# Changing a minibinder's side chains against RhaS

Our target was the HTH-type transcriptional activator RhaS from Nocardia.

Target sequence: MWIRPGHAGYLGPNIGVRPHAAAVDVLNVGVDGPLIFESPGVGSMRPGSVYAPARVPHRVLVPEGRVLLLFADPARRPVSDASGAVRESFGPFGFGYRSEGGIAAACRDGAAPDVIAGYTGLRAGPTTGSAADPRITRLAETIRNAPDRGYRAPAVAARLGMSTSYFLRLFARDTGTTFRRYQQWARLLRVVHGLACGYDLTRSAVDAGFASPSHFSDTFRHTFGLSATDLLRTGVRFDVSDSAPPAPI

Starting binder sequence: LERVYLVTAEEAEIVKRLLRKAGFAFTVRWMRKTGKWDVALFVNKRNYPRIRKADREIQRELRAFRRRKRQ

All the structures and binding outcomes here were predicted by computer, and none came from an assay.

## The binder's first strand and its loops

Let's begin with Lys45Thr in the starting binder, our first parent. Predicted binding was far weaker. From its loop, the lysine had made a salt bridge with target Asp81 and a backbone hydrogen bond to target Glu88. With threonine, the binder could not be placed reliably, perhaps because a short, neutral side chain cannot replace that charge pair.

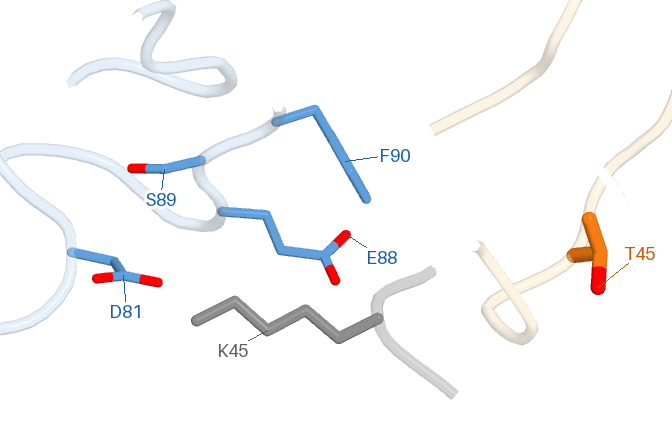
Lys45Thr on the parent's pose near target Asp81 and Glu88, with the old side chain gray, the new one orange and target residues blue. Here and below, any dashes link polar atoms that lie close in one sampled model; the text counts only contacts that most of the models share.

Next came Val4Ile, in the first strand, and predicted binding was improved. Valine had rested against target Ser44 and Arg46. Isoleucine kept those contacts and the backbone hydrogen bond with Ser44, and also reached target Ile36 and Met45, although binder Leu6 lost its packing against Ile36. The extra carbon probably filled this surface better. This candidate became the parent.

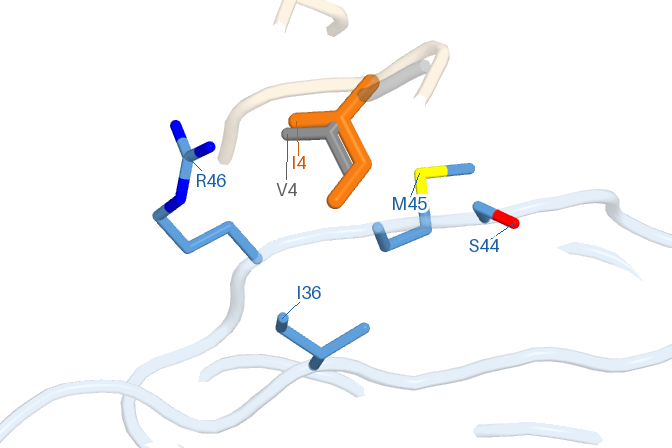
Val4Ile beside target Ile36, Ser44, Met45 and Arg46.

At the same position, Ile4Arg had a strongly negative predicted effect. No dependable complex emerged. A long, charged side chain was presumably a poor match for the nonpolar patch that isoleucine had covered at target Ile36 and Met45.

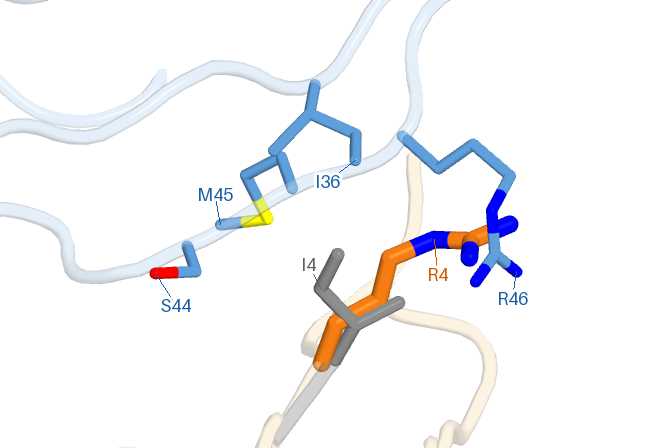
Ile4Arg on the parent's pose, with target Ile36, Ser44, Met45 and Arg46.

One residue earlier, the Arg3Phe candidate was predicted to bind much more weakly. Arginine had hydrogen-bonded to the backbone of target Val42 and leaned on target Met45. Phenylalanine left the binder's placement uncertain, for reasons the contacts did not settle.

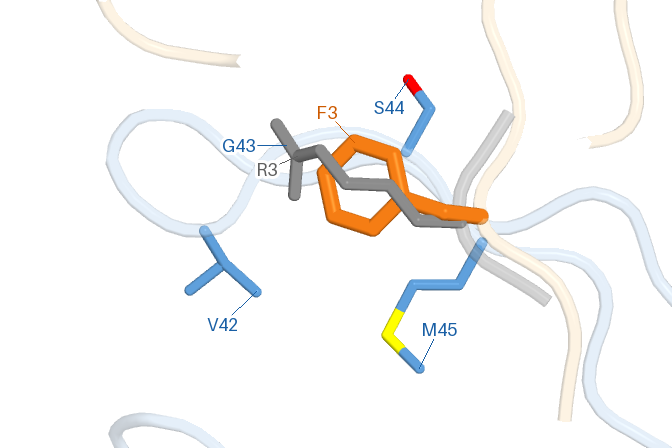
Arg3Phe alongside target Val42 through Met45.

We then had Ile4Gln, Lys33Met and Asp38Gln together, and predicted binding was greatly reduced, with no convincing bound arrangement. In the parent, Ile4 had supplied nonpolar packing, Asp38 had formed a salt bridge with target Arg46, and Lys33 had only grazed target Pro63. Losing the packing or the bridge could have hurt, but this candidate did not separate them.

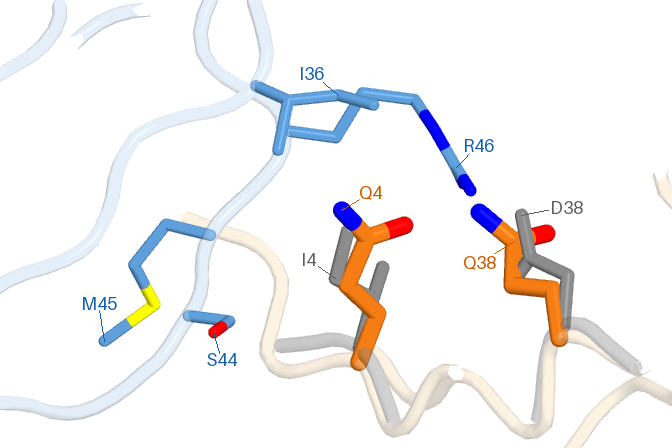
Ile4Gln and Asp38Gln on the parent's pose, near target Ile36 and Arg46.

The loop change Asn44Lys gave weaker predicted binding. Asparagine had brushed target Glu88 and Phe90, while lysine found no lasting partner, even with that glutamate nearby. Elsewhere, binder Leu1, Glu2 and Ile51 gained contacts, but Arg3 and Val43 came off target Met45, and Leu1 came off target Pro47. The cost may have lain in that rearrangement.

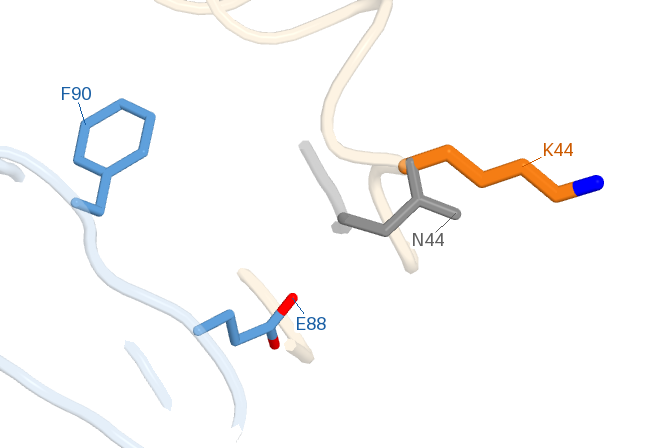
Asn44Lys near target Glu88 and Phe90.

## Around target Met45 and Arg46

What about Asp38Gln alone, in the binder's third strand? It was expected to be a far weaker binder. The salt bridge with target Arg46 gave way to a glancing contact, and renewed packing of binder Leu6 on target Ile36 did not compensate. Glutamine is polar but neutral, which suggests that the charge mattered.

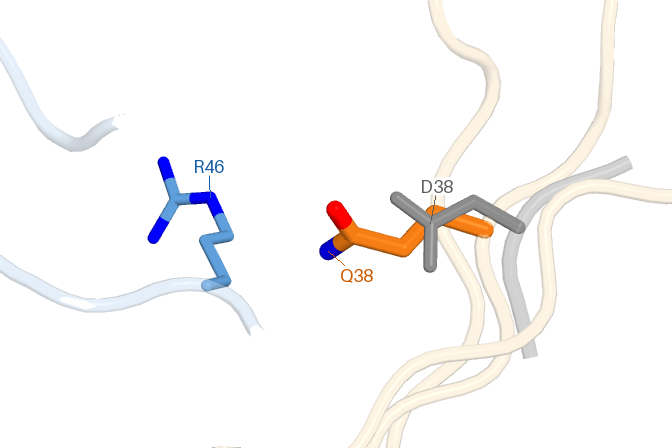
Asp38Gln beside target Arg46.

With Asp38Glu, predicted binding was reduced, though less severely. Glutamate kept both the negative charge and the bridge to target Arg46. We can infer that reach mattered too, with the shorter aspartate holding its charge in a better position.

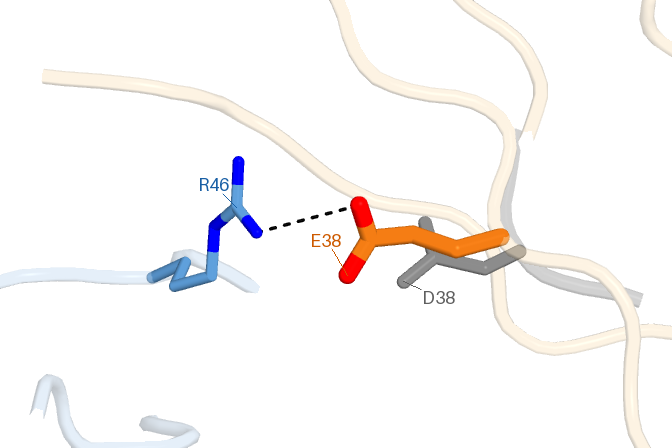
Asp38Glu beside target Arg46.

Back on the first strand, the predicted effect of Arg3Thr was strongly negative. The binder no longer had a well-defined place on the target. Threonine may have been too short to cover target Met45 as arginine had.

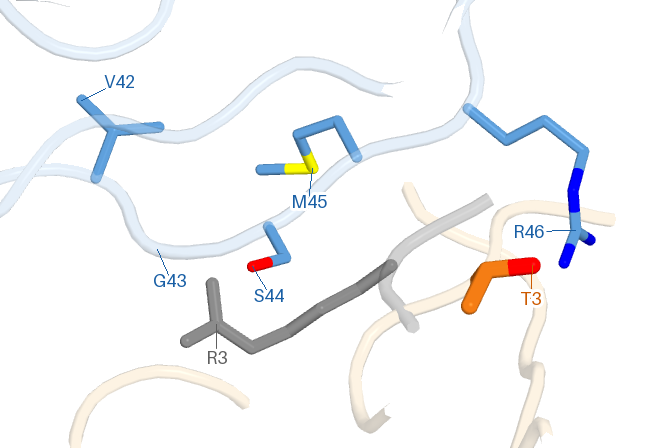
Arg3Thr on the parent's pose, along target Val42 through Arg46.

Next door, Glu2Thr was predicted to bind more weakly. Threonine preserved the backbone-to-backbone hydrogen bond with target Arg46 but gave up glutamate's salt bridge to it. So that arginine appeared to favor two acidic partners, at binder positions 2 and 38.

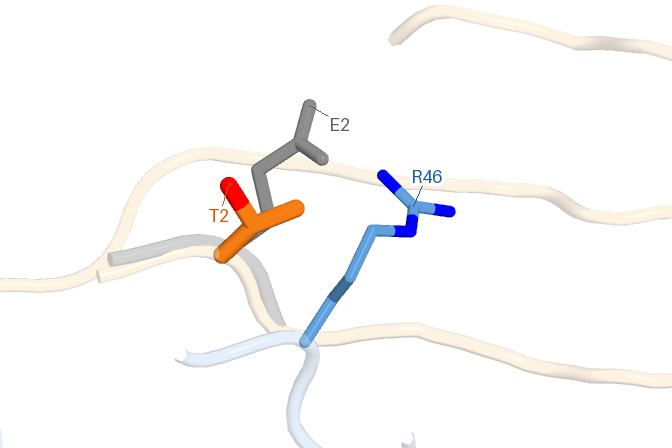
Glu2Thr next to target Arg46.

## The binder's second helix and first strand

In the second helix, Tyr48Asp made predicted binding much weaker. The tyrosine had lain against target Phe90, and with aspartate no trustworthy complex was found. A small, charged group was probably a poor substitute for a ring on that aromatic surface.

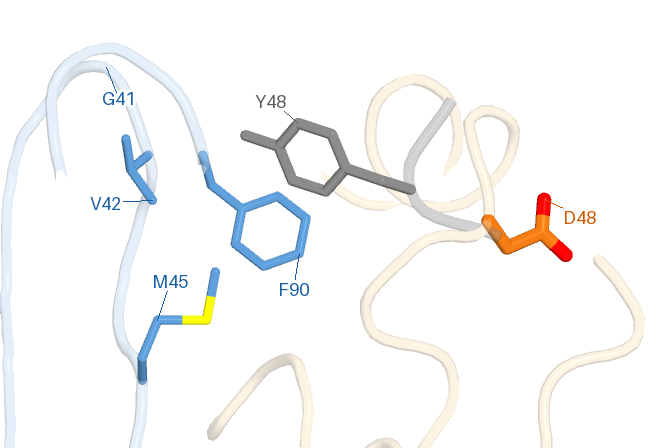
Tyr48Asp on the parent's pose, near target Val42, Met45 and Phe90.

Another candidate combined Ile4Leu, Leu6Val and Asn44Lys, and it was expected to be a much weaker binder. Its position on the target was unresolved. Of the three original residues, only Ile4 had made substantial contact, and leucine branches differently. However, Asn44Lys had already been unfavorable alone, so we cannot single out the leucine.

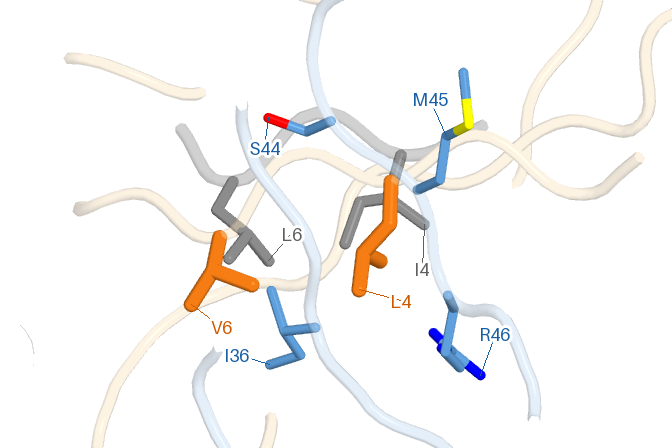
Ile4Leu and Leu6Val near target Ile36, Ser44, Met45 and Arg46.

Then came Arg3His, and the predicted effect was positive. Histidine stayed against target Met45 but dropped arginine's hydrogen bond to target Val42. Meanwhile, in the helix, binder Tyr48 gained a hydrogen bond to the Val42 backbone, and binder Arg52 bonded to the backbones of target Pro40 and Gly41. The compact ring may have left room for the helix to engage. This became the parent, carrying His3 and Ile4.

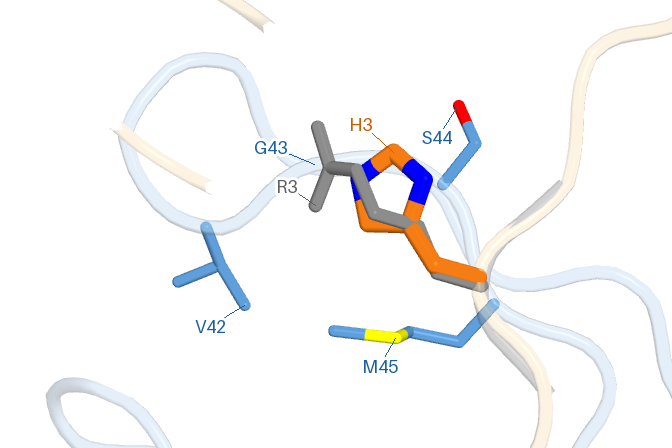
Arg3His alongside target Val42 through Met45.

## The loop at binder position 34 and the strands

For Thr34Phe, predicted binding was sharply reduced. This loop threonine had made no consistent contact with the target, and the candidate could not be positioned with any certainty. The contacts offered no explanation.

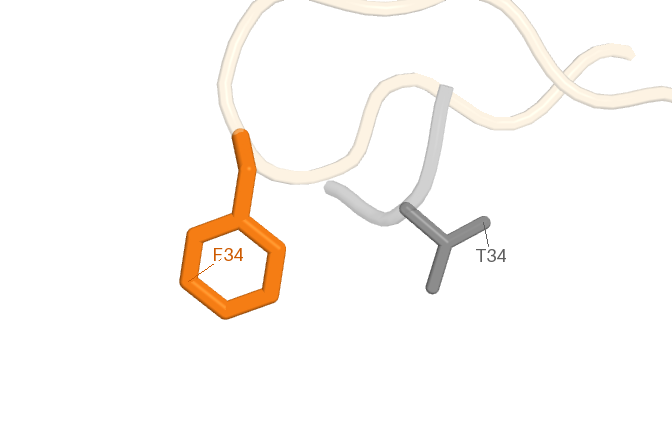
Thr34Phe on the parent's pose, with no target residue near enough to draw.

Together, Leu1Gln, Glu2Ile and Asn44Gln had a large negative predicted effect and yielded no reliable complex. Leu1 had nestled among target Met45, Pro47, Phe90 and Phe95, Glu2 had paired with target Arg46, and Asn44 had been peripheral. A polar group in that greasy patch and a missing charge were both plausible causes.

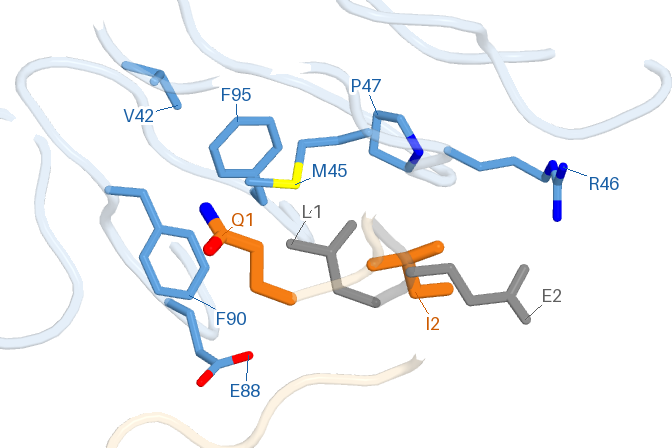
Leu1Gln and Glu2Ile on the parent's pose, near target Met45, Arg46, Pro47, Phe90 and Phe95.

The candidate with Ile4Val, Ala40Ile and Arg52Lys was predicted to bind far more weakly. Valine fell short of target Ile36, and position 40 only skimmed target Arg46 with either side chain. Arg52 had hydrogen-bonded to the backbones of target Pro40, Gly41 and Val42 and rested on Val42, whereas lysine kept only the Gly41 bond. Binder Tyr48 also lost its bond to Val42, though Glu2 gained packing on Arg46. Arginine's broad tip probably suited this stretch of backbone better, but its share of the effect was not isolated.

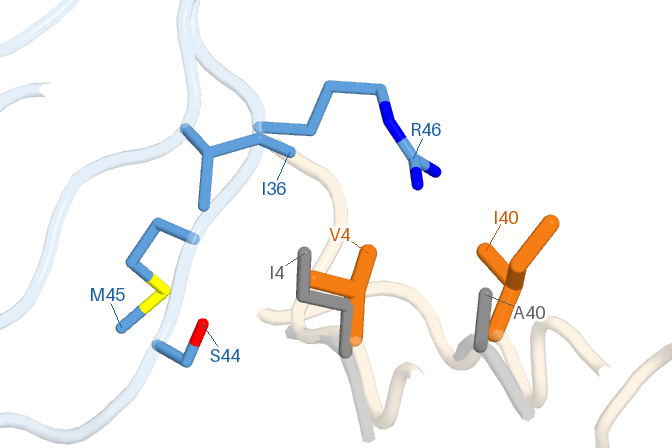
Ile4Val and Ala40Ile near target Ile36, Ser44, Met45 and Arg46.

With His3Phe, Thr34Phe and Phe42Pro together, predicted binding was stronger. Phe3 kept histidine's contact with target Met45 and added target Gly43. Where threonine had lacked a partner, Phe34 settled against target Ile36, Leu61 and Pro63, and neighboring Lys33 gained packing on Pro63 and a hydrogen bond to its backbone. Binder Val43 left target Met45, and Arg52 lost its bond to target Val42. All three changes were kept.

Notice that each phenylalanine had been strongly unfavorable alone, although Phe3 had then replaced arginine. Binder position 42, in the third strand, made no persistent target contact before or after. Proline might have reshaped that strand so that the rings could fit, but no candidate tested it separately.

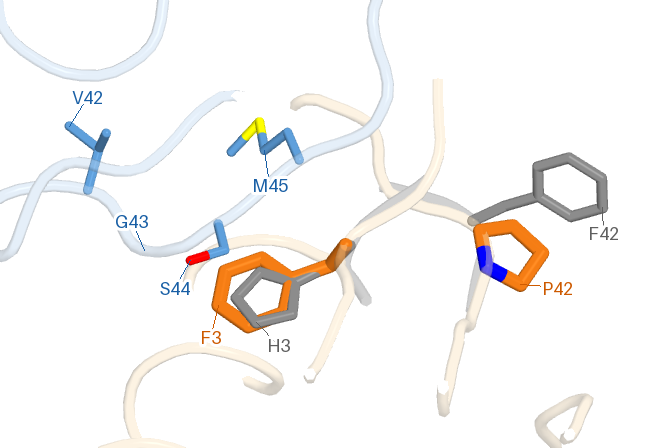
His3Phe and Phe42Pro with target Val42 through Met45.

## The whole interface

That candidate was the best overall, and was predicted to bind far more tightly than the starting design. It carried Arg3Phe, Val4Ile, Thr34Phe and Phe42Pro, and its interface was modelled with confidence.

Final binder sequence: LEFIYLVTAEEAEIVKRLLRKAGFAFTVRWMRKFGKWDVALPVNKRNYPRIRKADREIQRELRAFRRRKRQ

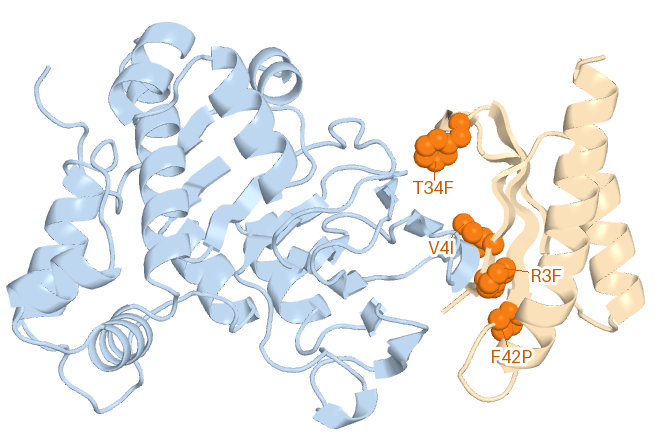
The final complex, with the target pale blue, the binder pale orange and side chains that differ from the start as orange spheres.

So what did this target want? The predictions favored a binder strand paired with the backbone of target Ser44 and Arg46, with isoleucine at position 4 reaching target Ile36 and Met45. They favored acids around target Arg46, namely Glu2 and the short Asp38, and Lys45 opposite target Asp81. Binder Leu1 and Tyr48 covered the nonpolar surface around target Phe90, while Arg52 held the backbone of target Pro40 and Gly41. Histidine suited position 3 as a single change, whereas phenylalanines at 3 and 34 were favored only together and alongside Pro42.

The predictions argued against putting arginine at binder position 4 or aspartate at 48, removing the charge at 2, 38 or 45, and placing threonine at 3 or lysine at 44.